# Side-chain preferences of a minibinder against a histidine phosphatase family protein

The target is a histidine phosphatase family protein from an Anaerolineales bacterium.

Target sequence: MTRQLILIRHSVVEQQPNLPSKQWRLSANGHLLAAALAPKIAPYHPTRFITSTEPKAQETGQIIADLLNVPYTSAANLHEHDRTGASYLPNKAAFAALVERFFREPEVLVFGRETAVQAQTRFINAVNTIMTTYPNDTIAIVTHGTVLTLFAEYHQPHLGAIAFWESLAMPCAFVTTWPDVGELRGV

Starting minibinder: MKRDPRRPSERQFELFRKMLRYIVKYSKKINKEDRDYAAELFRFQMKANGIRRSFFDEEERKLLDLIF

Structure prediction before any mutation:
Amino acid sequence: MTRQLILIRHSVVEQQPNLPSKQWRLSANGHLLAAALAPKIAPYHPTRFITSTEPKAQETGQIIADLLNVPYTSAANLHEHDRTGASYLPNKAAFAALVERFFREPEVLVFGRETAVQAQTRFINAVNTIMTTYPNDTIAIVTHGTVLTLFAEYHQPHLGAIAFWESLAMPCAFVTTWPDVGELRGV
Amino acid sequence: MKRDPRRPSERQFELFRKMLRYIVKYSKKINKEDRDYAAELFRFQMKANGIRRSFFDEEERKLLDLIF
Repeated sequence: MTRQLILIRHSVVEQQPNLPSKQWRLSANGHLLAAALAPKIAPYHPTRFITSTEPKAQETGQIIADLLNVPYTSAANLHEHDRTGASYLPNKAAFAALVERFFREPEVLVFGRETAVQAQTRFINAVNTIMTTYPNDTIAIVTHGTVLTLFAEYHQPHLGAIAFWESLAMPCAFVTTWPDVGELRGV
Repeated sequence: MKRDPRRPSERQFELFRKMLRYIVKYSKKINKEDRDYAAELFRFQMKANGIRRSFFDEEERKLLDLIF
């Protein structure tokens, strides 16, 4: 039995170097960009928003859900790749190179506390739990770029994960099916 | 009497009314370039969804003028 699933990457954050990035909240621009996503999602008639527990995802989901007059809550294990203990990288090229290796060597602990396989398995299991917990809802999940890419790659092994990850906007949304997950189609 | 088959539902129009108020609230906190981009996106989405300026009341039209 196939259902629609909406997947959303959180909106633009305000970087706060004195705080862990997992605590960062949306910037003022991020609020506007999240709101702008609502009319693109509305035609798919989500009935429930589920967000990661990170504030940036919660705020993104709340903004869109409130605009659409849809209930919202948070769920465990929808968070980004666990980068705990990773040092701040001063340039985008160095970070992109780490992420590139992370996707290419999915069983290697490249950085942080999760391999790509571990993060992927965690996220897929969380999605499956949500979809079975709310079998009569059209679910919109608000999450993060790396785990979204891992979800897409798991179901489309020839996706080109690095290219997909690099193409992601902040925010952006995709529609697919579940449990027979098809191509993630951008809205 | 004719009907426009693409005329928005009341629910769809209410979404755009809520978005307008939201954009006004937050546009004060961002630079001009980002404000212009947000306004452009909103105008594009109004057009794509058949939302016309004339559908808004006088107070709401003043808010449109603030962001455009």

All structures and binding effects here are computed, not measured, and may be mistaken.

## The binder's first helix and the adjoining loop

Design 1 combines R6E, M19A and Y26E and scores far below the starting binder, the initial working design. M19 originally rests on target P39 and L67, and Y26 on target A28, H31 and L32, while R6 has no stable partner. The mutant cannot be placed reliably, plausibly because two large packing side chains are gone.

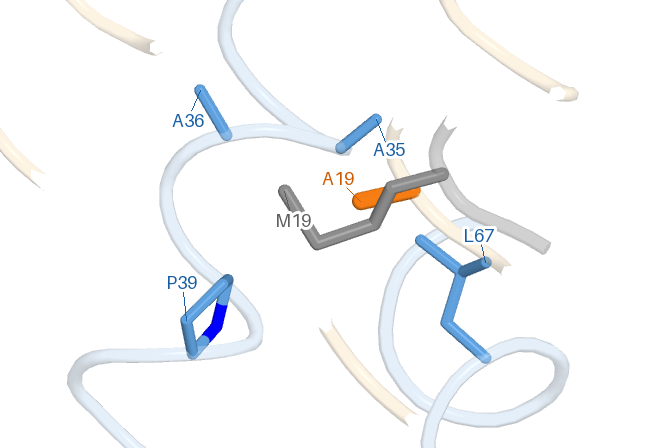
M19A beside target A35, A36, P39 and L67, with the old side chain gray, the new one orange and target residues blue. In every panel, a dashed line is a polar contact in that particular model; the discussion ignores those that don't recur across predictions.

With L15V and K29R, design 2 is a much poorer predicted binder. L15 lies against target A38, P39, L67 and L68, and K29 against target A28. Valine may be too short for the nonpolar patch around L15, but the uncertain binding mode leaves this untested.

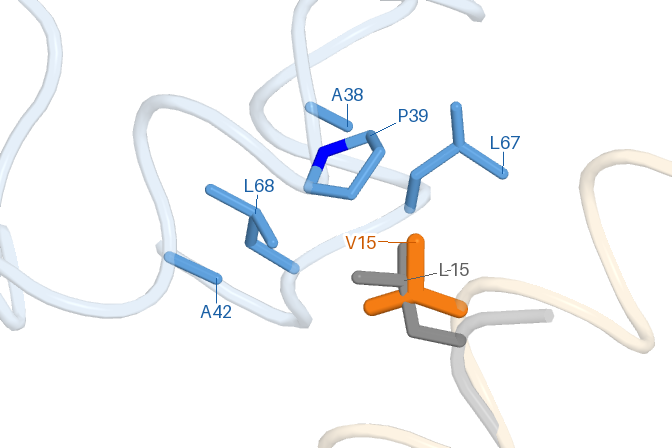
L15V, overlaid on the earlier design's pose, near target A38, P39, A42, L67 and L68.

Design 3, carrying I23V and I30L, scores above the working design and replaces it. Position 23 still meets target L32, and loop position 30 still meets target A28 and N29. Binder A38 and Q45 actually loosen from target L32 and P39, respectively, so the contacts do not explain the gain.

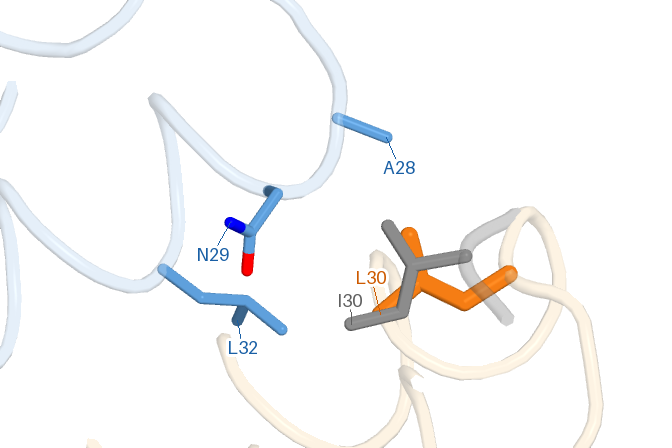
I30L with target A28, N29 and L32.

## The two helices and their nonpolar partners

Together, L15I, Y22S and L41Q (design 4) are predicted to weaken binding greatly. In the working design, L15 occupies its patch, Y22 touches target I63, and L41, on the second helix, touches target A36. No dependable complex emerges. Serine and glutamine probably suit these nonpolar partners poorly, and isoleucine's branching may add to the cost.

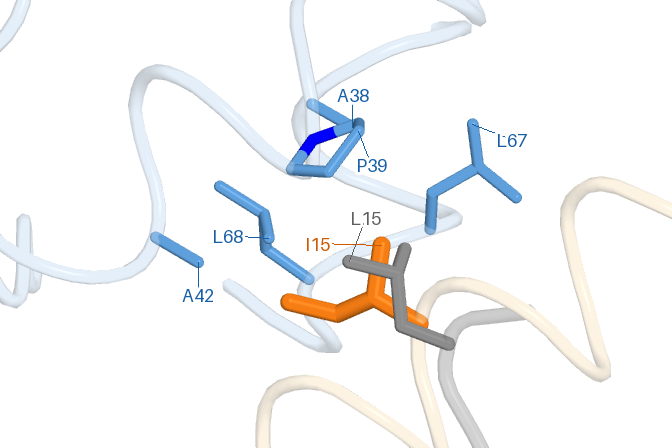
L15I among target A38, P39, A42, L67 and L68.

Design 5 pairs L15V with A38I and falls far below the working design. V15 keeps target A38, P39 and L68 but no longer reaches L67, and binder K18 loses a hydrogen bond to that residue's backbone. At binder position 38, alanine only grazes target L32, whereas isoleucine packs against L32 and L33. The added packing apparently cannot offset the losses around target L67, or brings a cost of its own.

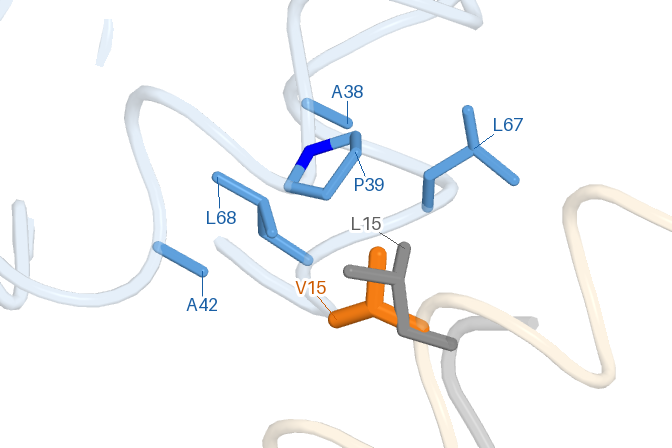
L15V facing target A38, P39, A42, L67 and L68.

In design 6, V23L, L41M and N49D are expected to hurt considerably. Beforehand, V23 contacts target L32, L41 contacts target A36, and N49 brushes target P39; afterwards, the binder's position is unresolved. Altered side-chain shape or the new charge near a nonpolar residue could be responsible.

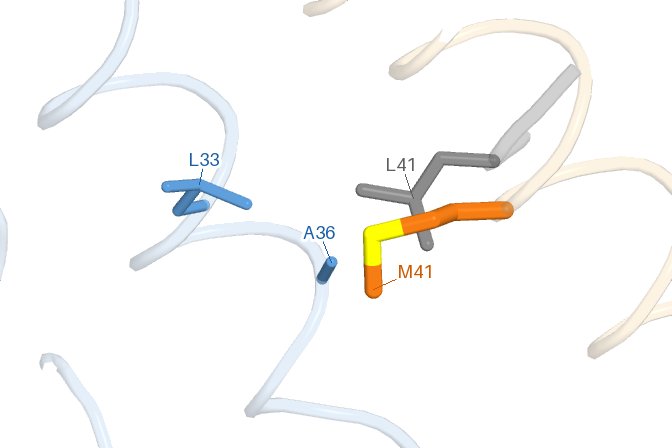
L41M next to target L33 and A36.

## The contact around target A28, N29 and H31

S27D and L30A make design 7 a far poorer predicted binder, and the complex becomes uncertain. Alanine removes most of the side chain that covers target A28 and N29. Aspartate puts a charge where serine lightly touches target L32, and either change could disrupt this nonpolar packing.

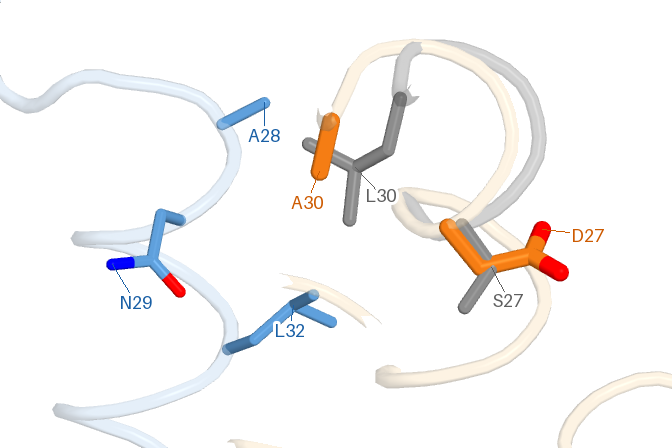
L30A and S27D near target A28, N29 and L32.

Design 8 introduces R3Y, P8E and L30V, scores far above the working design, and takes its place. V30 retains target A28 and N29 and adds L32. Binder Y22 and Y26 gain hydrogen bonds to target H31, and D34 meets target N29, although K29 leaves target A28. The compact valine may let this region settle closer. Position 3 remains without a lasting contact and E8 only newly skims target H45, but their contributions cannot be separated from valine's.

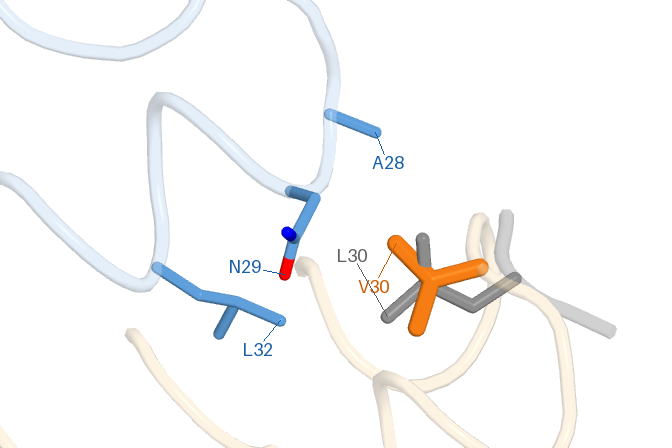
L30V alongside target A28, N29 and L32.

L15F, Y26P and D34P, in design 9, are predicted to weaken binding sharply. They replace the leucine on the target L67 patch, the tyrosine that packs around and hydrogen-bonds to target H31, and the aspartate against target N29. No convincing pose remains. Proline lacks a backbone amide hydrogen and may distort both helices, so phenylalanine's own effect is unknown.

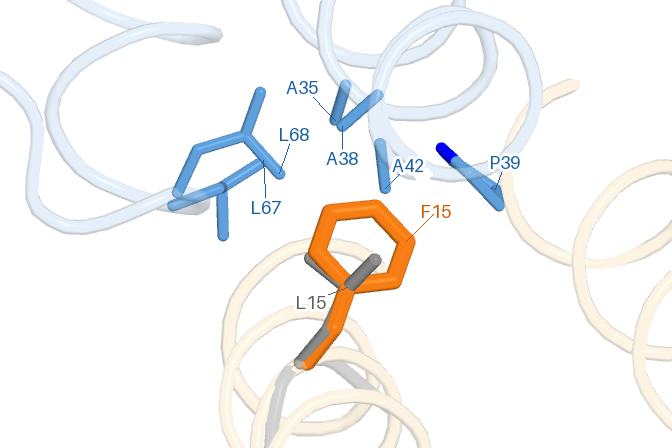
L15F, superimposed on the earlier design's pose, with target A35, A38, P39, A42, L67 and L68.

Design 10, with Y22F and A38H, is a better predicted binder and becomes the working design. F22 gives up tyrosine's hydrogen bond to target H31 but stays against H31, A35 and I63. H38 extends alanine's contact with target L32 to L33 and hydrogen-bonds to target N29. A ring that both packs and offers polar nitrogens plausibly suits this mixed surface, though neither mutation is tested alone. The gain comes despite Y26 losing its bond to target H31, and Y37 and Q45 their packing on target L33 and A36, respectively.

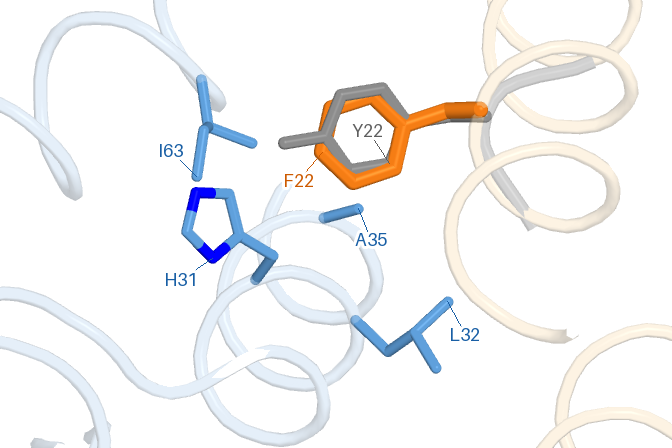
Y22F against target H31, L32, A35 and I63.

## The rim and centre of the interface

R11Y and Q45A leave design 11 scoring about level with the working design, which is retained. Position 11 loses its faint contact with target H45, which binder Y3 now packs against and hydrogen-bonds to. A45 lacks glutamine's bond to the target A36 backbone and merely grazes P39. Binder D34 gains a hydrogen bond to target N29, while Y26 and L41 slip from target A28 and A36. These gains and losses may cancel.

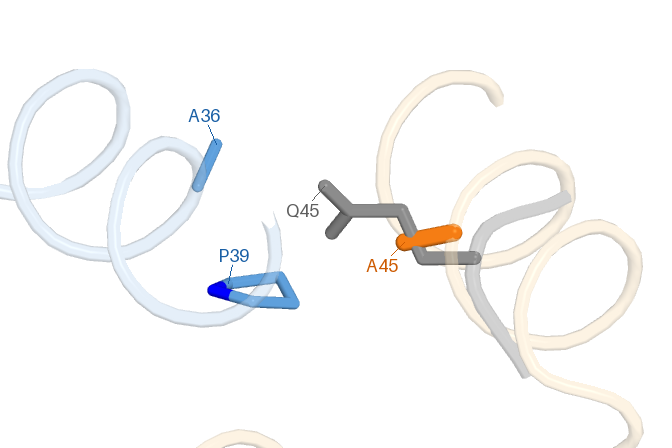
Q45A near target A36 and P39.

Design 12 carries K18N and F22N and scores below the working design. Lysine hydrogen-bonds to the backbone of target D66 and lies along L67, which the shorter asparagine hardly reaches. N22 only brushes target H31, L32 and A35, and loses I63. Reduced reach and packing probably outweigh the restored bond between binder Y26 and target H31.

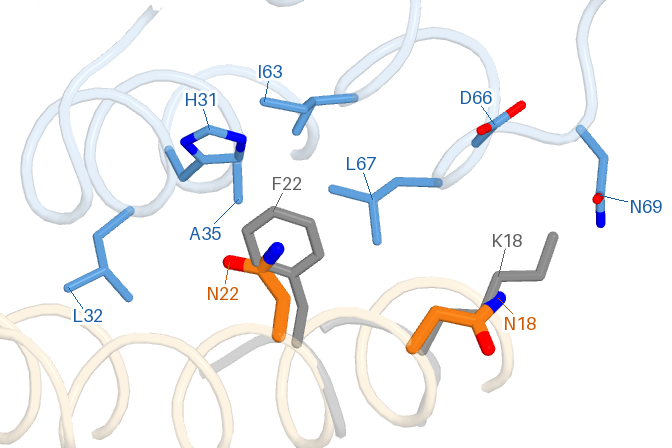
F22N and K18N with target H31, L32, A35, I63, D66, L67 and N69.

For design 13, R11Y, M19L and V23I make little difference to predicted binding and are not kept. L19 holds target P39 while trading L67 for A35, and I23 meets target L32 as valine does, suggesting that these nonpolar replacements are tolerated. Y3 again engages target H45 as position 11 lets go. F22 gains target L32, while Y26 and L41 lose target A28 and A36.

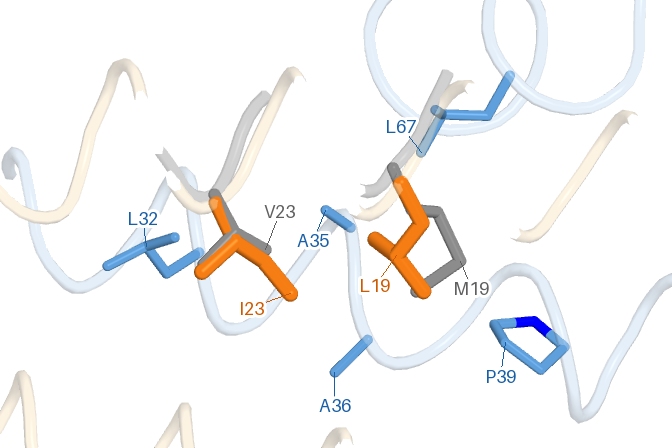
M19L and V23I beside target L32, A35, A36, P39 and L67.

Design 14 joins R11Y to D34E and is expected neither to help nor to hurt, so the working design stands. Glutamate rests on target N29 just as aspartate does. Y3 once more replaces position 11 at target H45, an exchange that accompanies R11Y each time without a net gain.

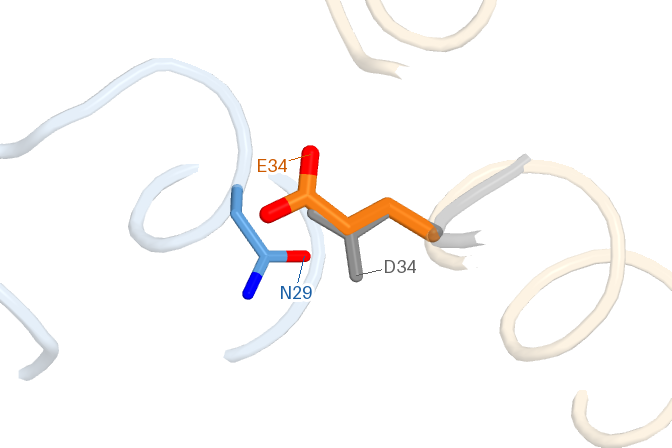
D34E next to target N29.

With Q12Y, D34E and F55M, design 15 scores much the same as the working design and is set aside. Y12 reaches target A42, where glutamine makes no steady contact, E34 stays on target N29, and loop position 55 remains unengaged. The extra contact at the rim appears to add little.

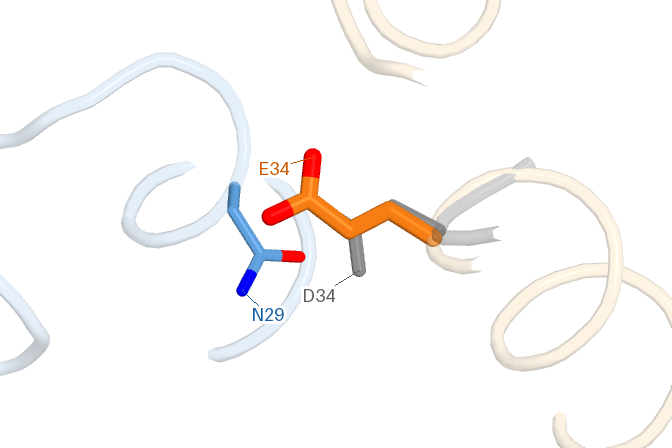
D34E facing target N29.

Design 16, comprising F22H and S27G, is a comparable predicted binder and is not adopted. Histidine preserves phenylalanine's packing on target H31, A35 and I63, and glycine, like serine, scarcely touches target L32. Given the poorer designs with serine or asparagine at position 22, a ring seems to matter more there than a hydroxyl.

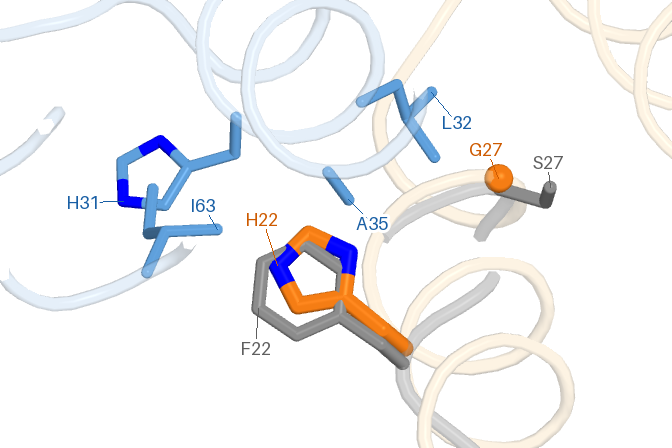
F22H and S27G with target H31, L32, A35 and I63.

## What the target asks of a binder

The best overall is design 10, which scores far above the start and has a confidently modelled interface. It differs from the start by R3Y, P8E, Y22F, I23V, I30V and A38H.

Its sequence: MKYDPRRESERQFELFRKMLRFVVKYSKKVNKEDRDYHAELFRFQMKANGIRRSFFDEEERKLLDLIF

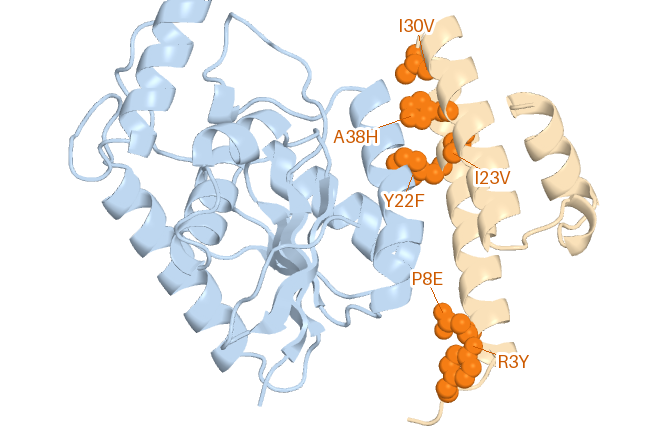
The whole complex, with the target pale blue, the binder pale orange and side chains that differ from the start as orange spheres.

The predictions favor nonpolar coverage of the helical target surface running from A28 to P39, together with I63, L67 and L68. At one end, they favor binder L15, with F16 and methionine or leucine at 19 on target P39, and a long K18 reaching the target D66 backbone. In the middle, they favor an aromatic ring at 22 and valine or isoleucine at 23. At the other end, they favor Y26 and V30 around target A28 and L32, H38 spanning target N29, L32 and L33, and either aspartate or glutamate at 34. Binder L41 stays on target A36, while positions 11, 12, 45 and 55 appear permissive.

Because mutations come in groups, the warnings are inferences. The predictions disfavor replacing binder L15, small polar residues at 22, alanine at 19 or 30, a negative charge at 26 or 27, and proline within either contacting helix.